# Mutations in a minibinder against biphenyl 2,3-dioxygenase

Target, biphenyl 2,3-dioxygenase: MPKPRLAHVVFMTRRYEEMIAWYETVFGAWIVHSDPALTFMTFDEEHHRFAFANLDVLKPTVAPVECGEVGVNHVAFTFASAGELLETYERLKGLGISPYWPVHHGFTLSLYYQDPDGNRHEFQVESCSVEEANAFMRSDLFAANPIGVGYDPDELLARYRAGASEAELLDRPDSEPSPLPVQHGMS

Starting binder: GKYTEEEVEKRRRLALEALRIHGEKFGEDEAHKELREALEAMITDKEDVEKVFDSFFAYMMSHI

Modelled complex:
């Protein structure tokens, strides 16, 4: 059966310049095309991964539409290693951009960020194989805590810089379930 | 109702600039020309502005 591949995501925004700058900073994305109404950006070989539609130019006379509870909660992006994730965290922290929710889901080590419009992005590293993740999701441990465990990314970064192995960095702490932060839009 | 001349002129100018840059990169077809002419002829009546901008929105979004 033919399978699609994800090509790109389009954002409708009234914070056009702020959004472009955020994606340049956070994703290292670069502009492929930009005009007052539309900007296309990418960070890899695809001709664009992000497009931004400037509602102040395209629909200047329409009252803002408030987002409802229904929709996409977040989009997730996988990094190749815990080191890459943590170095990205360190770089962004130095630029004043911090995740709103560091959490270990059991099958991923994750950091959640929000863009200027509040769109959520999960930056993650797979912490086990697909088979192990599926087994974990059927386990009593997951049934007891389907959300995950919070962690301190500064502490984990320090362990990375001190030479901790990938396996050590990806091991989930044995501690209290994470609360769901208000920023995650589940309450 | 009517928008002010100043609002309409600002919106016309930005839309025409977007259309010009888009056309330089991706070409100017018949729909592009028709839309440019509609933007240039646009008057301050809200209904007229909304119709033209519905077309502008549809045209630009069809290319992303």
């Amino acid at each position: 059966m033919p399978k699609p591949r994800l090509a790109h995501v389009v954002f409708m925004t009234r914070r056009y310049e702020e959004m472009i700058a955020w994606y340049e900073t956070v994703f290292g994305a670069w502009i492929v095309h930009s005009d007052p109404a539309l900007t296309f950006m990418t960070f890899d070989e695809e001709h664009h991964r992000f497009a931004f539609a400037n509602l102040d130019v395209l629909k200047p006379t329409v009252a803002p539409v408030e987002c409802g509870e229904v929709g996409v909660n977040h989009v997730a992006f996988t990094f190749a290693s815990a080191g890459e994730l943590l170095e990205t965290y360190e770089r962004l922290k130095g630029l004043g951009i911090s995740p709103y929710w560091p959490v270990h889901h059991g099958f991923t080590l994750s950091l959640y960020y929000q863009d200027p419009d509040g769109n959520r992005h999960e930056f993650q590293v797979e912490s086990c194989s697909v088979e192990e993740a599926n087994a974990f999701m059927r386990s009593d441990l997951f049934a007891a805590n389907p959300i995950g465990v919070g962690y301190d990314p500064d502490e984990l970064l320090a362990r990375y810089r001190a030479g901790a192995s990938e396996a050590e960095l990806l091991d989930r702490p044995d501690s209290e379930p994470s609360p769901l932060p208000v920023q995650h839009g589940m309450s | 109702g009517k928008y002010t001349e100043e609002e309409v002129e600002k919106r016309r100018r930005l839309a025409l600039e977007a259309l010009r840059i888009h056309g330089e990169k991706f070409g100017e077809d018949e729909a592009h020309k028709e839309l440019r002419e509609a933007l240039e002829a646009m008057i301050t009546d809200k209904e007229d502005v909304e119709k033209v901008f519905d077309s502008f929105f549809a045209y630009m979004m069809s290319h992303i």

All structures and outcomes described here are computed, and none is measured.

## 1. R11M and I21M

With R11M and I21M in helix 1, predicted affinity increases over the starting design. The methionines keep their predecessors' contacts, M11 with target P60 and M21 with target D35. Binder E50 gains target T61, while binder K25 loses its hydrogen bond to the backbone of target V32. Flexible, uncharged side chains may fit these sites better, although the two effects cannot be separated. This variant becomes the incumbent.

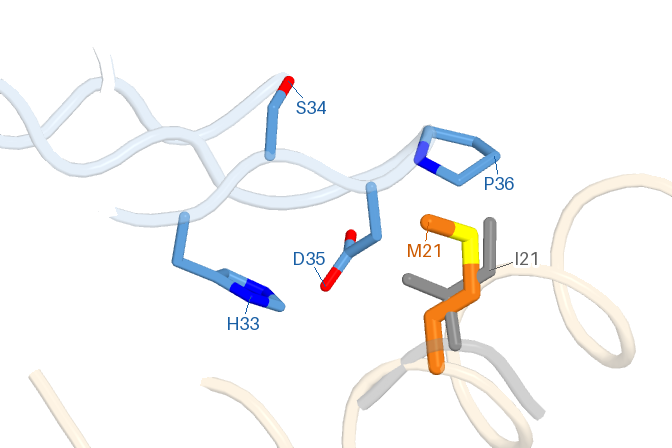
I21M beside target H33, S34, D35 and P36, with the old side chain gray, the new one orange and target residues blue. Each close-up shows one of several predicted models, with close polar atoms joined by dashes; a bond that most other predictions lack is treated as absent in the text.

## 2. L14D, F56M and H63F

Combining L14D in helix 1 with F56M and H63F in helix 3 improves the modelled interface. Binder positions 14 and 56 both stop packing against target V57, though M56 retains target L58. Binder F63 only grazes target L38 and F40. Elsewhere, binder M21 replaces E17 against target P36, and binder M61 loses target M12. These changes, mostly losses, do not explain the gain. All three mutations are carried forward.

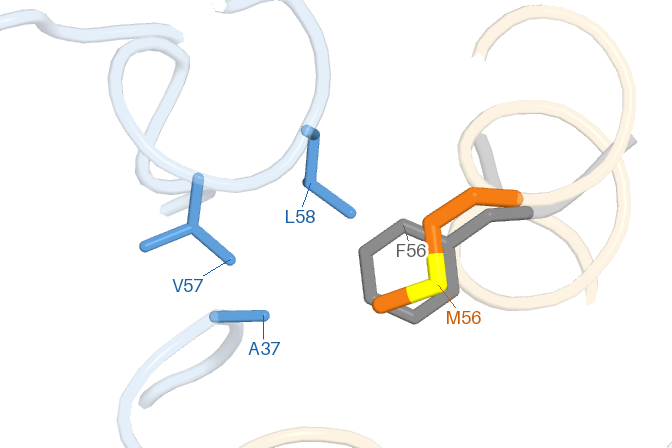
F56M with target A37, V57 and L58.

## 3. E50I and M61Y

The helix 3 pair E50I and M61Y ranks far lower than the incumbent. Binder E50 previously lay against target T61, and binder M61 against target A53, but the variant cannot be placed reliably. A rigid tyrosine may crowd the target strand, or the glutamate may be missed; neither is tested alone.

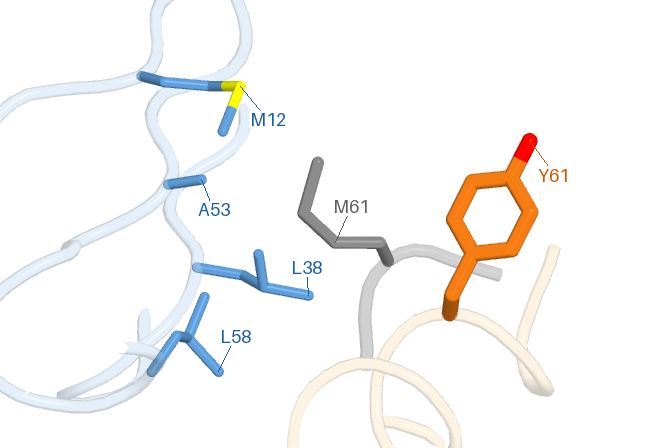
M61Y, overlaid on the incumbent's pose, with target M12, L38, A53 and L58.

## 4. F63H

Restoring the original helix 3 histidine through F63H is expected to hurt. Binder F63 lightly brushes target L38 and F40, whereas histidine brushes only F40. This reversion isolates one mutation from variant 2 and supports keeping F63, plausibly because a nonpolar ring suits the edge of this hydrophobic patch.

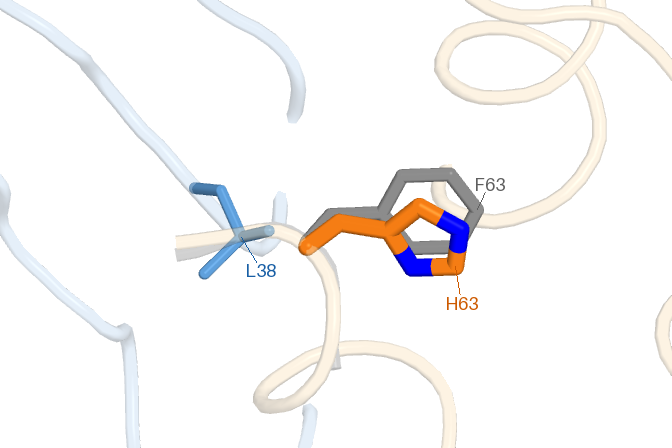
F63H near target L38.

## 5. M11R and I64P

Predicted affinity decreases sharply with M11R in helix 1 and I64P at the C terminus. In the incumbent, M11 meets target P60 and I64 covers target V10, L38 and F40; the variant has no dependable binding geometry. Since the starting design accommodates R11, suspicion falls on proline, whose constrained ring may cover that patch poorly, but the pair does not establish this.

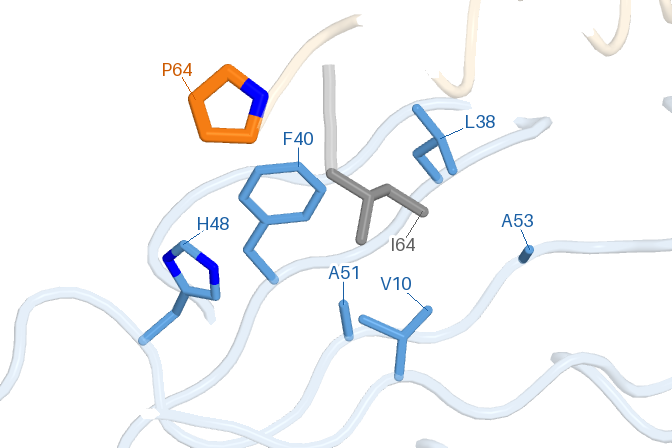
I64P among target V10, L38, F40 and A51.

## 6. A15I, F53Y and I64V

Together, A15I, F53Y and I64V give a much poorer predicted binder. Each nevertheless adds contact: I15 in helix 1 settles against target V57, Y53 in helix 3 reaches target L58 as well as P60, and terminal V64 adds target A51. Meanwhile, binder E50 loses target T61 and binder M56 loses target L58. Extra bulk at 15 or 53 may displace neighbouring packing, and the incumbent stands.

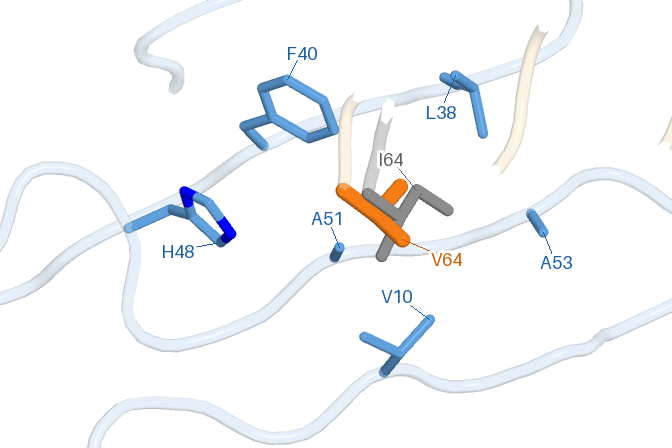
I64V with target V10, L38, F40, H48, A51 and A53.

## 7. G1S

G1S leaves predicted affinity essentially unchanged. Neither glycine nor serine at the binder's N terminus makes a persistent target contact, which probably explains the indifference. Binder M61 regains target M12 without evident benefit, and the mutation is not retained.

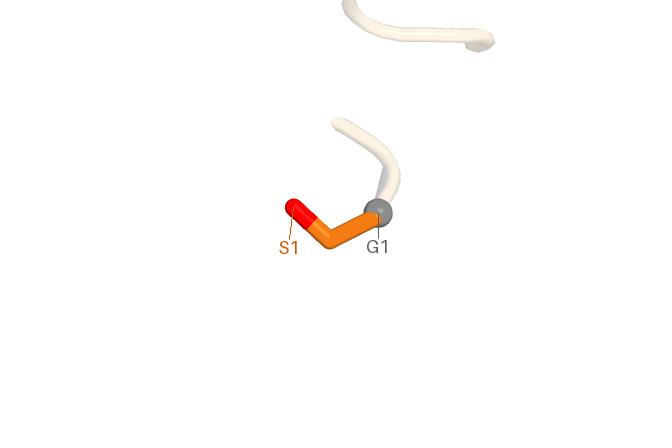
G1S, with no target residue near enough to draw.

## 8. E50R and I64V

The modelled interface deteriorates severely when E50R accompanies I64V. The incumbent rests E50 on target T61 and I64 on target V10, L38 and F40, but no trustworthy complex emerges for the variant. Reversing a helix 3 charge near the loop bearing target K59 could be unfavorable, though this pair alone cannot assign the cause.

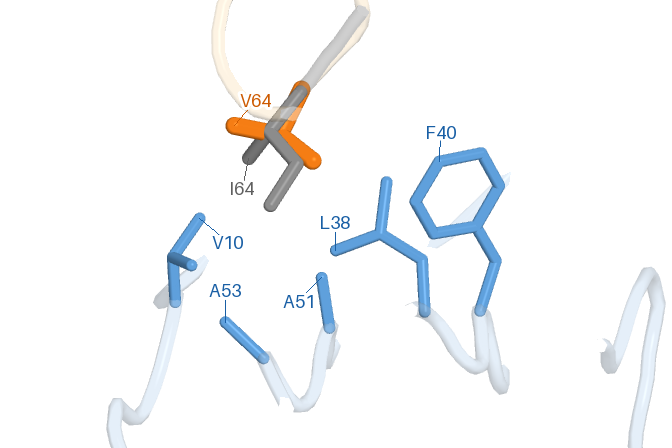
I64V beside target V10, L38, F40, A51 and A53.

## 9. I64V

On its own, I64V ranks higher and gives the new incumbent. Valine keeps the isoleucine's contacts with target V10, L38 and F40 and adds target A51, suggesting that the smaller branched side chain seats more snugly against these strands. The losses in variants 6 and 8 therefore probably arise from the accompanying mutations, alone or in combination with valine.

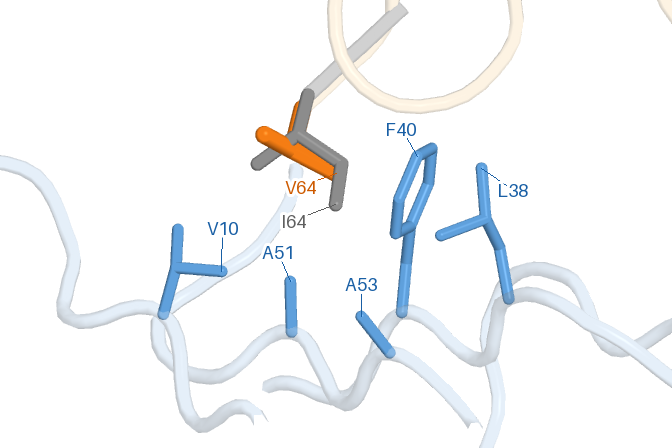
I64V against target V10, L38, F40, A51 and A53.

## 10. M56F and M60Y

Introducing M56F and M60Y into helix 3 is expected to hurt greatly. Binder F56 recovers target V57. Binder Y60 keeps target L38 and L58, adds A37 and hydrogen-bonds to D35, while binder K25 bonds to target H33. However, binder M61 loses target A53, and V64 loses target F40 and A51. The rings may lever the binder's C-terminal end off the strands, at a cost the new hydrogen bonds do not repay.

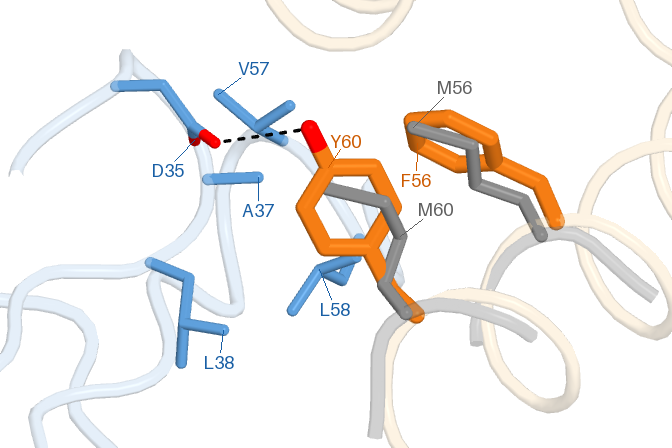
M60Y and M56F with target D35, A37, L38, V57 and L58.

## 11. F53A

F53A, in helix 3, causes a large decrease in predicted affinity. The phenylalanine lies against target P60, whereas alanine only skims target L58. A new salt bridge between binder D54 and target K59 does not compensate. Aromatic rings often stack well on proline, and this single mutation suggests that such packing matters here.

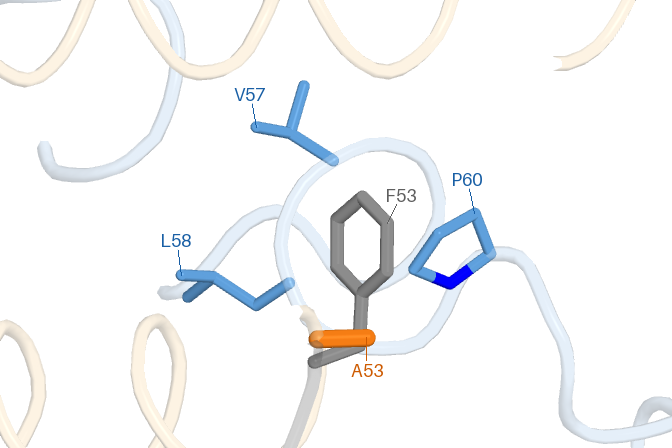
F53A near target V57, L58 and P60.

## 12. E17Q, A18V and K25D

A variant carrying E17Q, A18V and K25D in helix 1 ranks far lower. Position 17 stays marginal to target P36, V18 keeps target P36 and A37, and D25 adds a hydrogen bond to the existing contact with target H33. Binder M56 loses target L58. Valine may be too large for the alanine's place, or aspartate poorly suited near acidic target D35, but the contacts settle neither possibility.

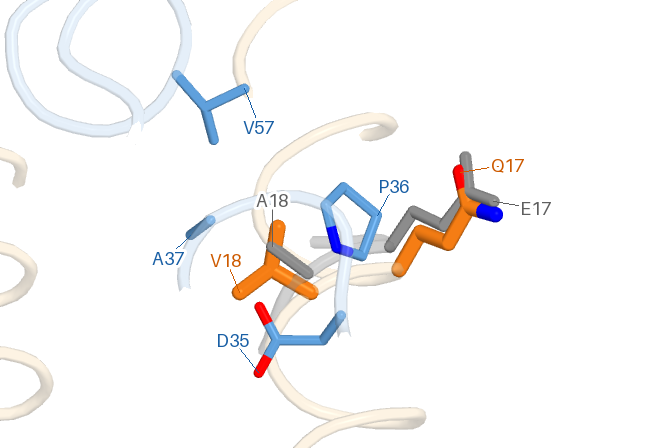
A18V and E17Q with target D35, P36, A37 and V57.

## 13. H22R

The helix 1 mutation H22R yields a poorer predicted binder. Histidine sits at the fringe of target H33, D35 and L38, while arginine stays in light contact with D35 only. Binder K25 gains a hydrogen bond to target H33, but binder F57 loses target L58. The longer, charged side chain may disturb nearby packing without forming a salt bridge in return.

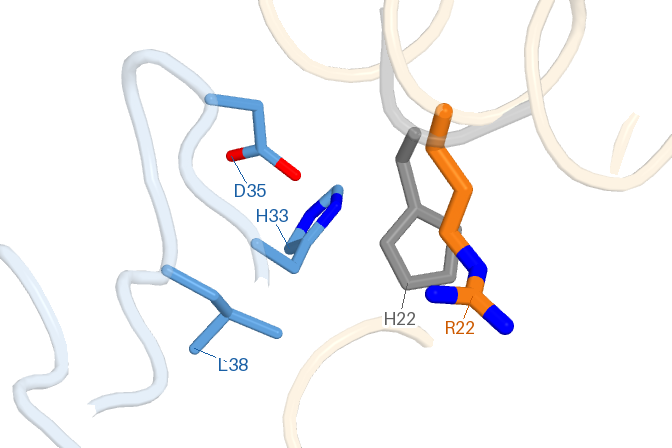
H22R beside target H33, D35 and L38.

## 14. A18K and F57L

With A18K in helix 1 and F57L in helix 3, the modelled interface deteriorates drastically. Binder A18 previously met target P36 and A37, and binder F57 spanned target M12, L58 and K59; the variant's placement is too uncertain to assign contacts. Crowding by lysine and reduced coverage by leucine are both plausible causes.

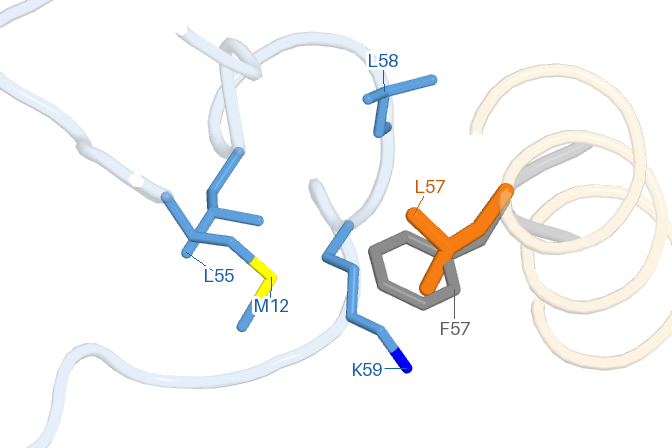
F57L, overlaid on the incumbent's pose, with target M12, L55, L58 and K59.

## 15. A18L and K25Q

Pairing A18L with K25Q in helix 1 decreases predicted affinity steeply. L18 still meets target P36 and A37, and Q25 still meets target H33. The losses lie elsewhere: binder M11, M21 and M56 part from target P60, D35 and L58, respectively. As in variants 12 and 14, a larger residue at 18 may push the helix outward, although that position is never changed alone.

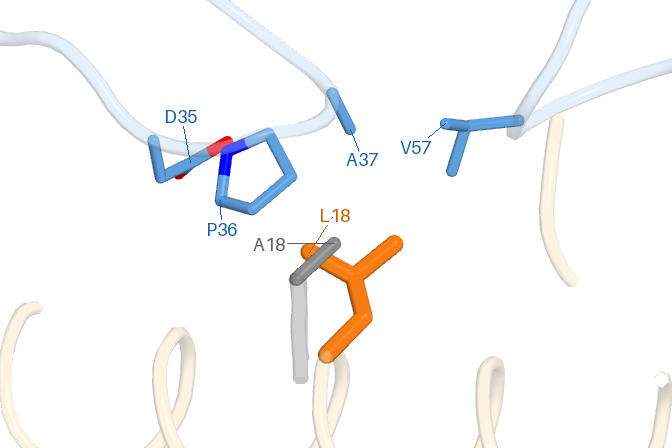
A18L with target D35, P36, A37 and V57.

## What the target wants from a binder

Variant 9 is the best overall. It carries R11M, L14D, I21M, F56M, H63F and I64V, ranks far higher than the starting design and has a confidently predicted interface.

Final binder: GKYTEEEVEKMRRDALEALRMHGEKFGEDEAHKELREALEAMITDKEDVEKVFDSMFAYMMSFV

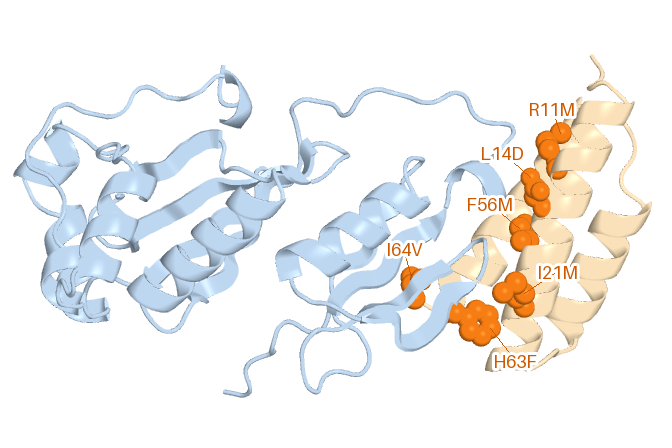
The final complex, with the target pale blue, the binder pale orange and side chains that differ from the start as orange spheres.

The predictions favor a largely nonpolar helix 3 face. Binder F53 supplies a ring against target P60, while binder M56, F57, M60 and M61 together cover target M12, L38, A53 and L58. Single mutations support phenylalanine over alanine at 53, phenylalanine over histidine at 63, and valine over isoleucine at 64, against target V10, L38, F40 and A51.

On helix 1, the models prefer histidine to arginine at 22. Less directly, combined mutations support methionines at 11 and 21, a small residue at 18 against target P36 and A37, and, on helix 3, glutamate at 50. Binder Y3 meets target T61 and binder F26 meets target H33 and F40, but neither is varied.

The predictions disfavor combinations that enlarge binder position 18, put tyrosine at 53, 60 or 61, or place proline at 64. They also argue against trading existing nonpolar packing for a new hydrogen bond or salt bridge.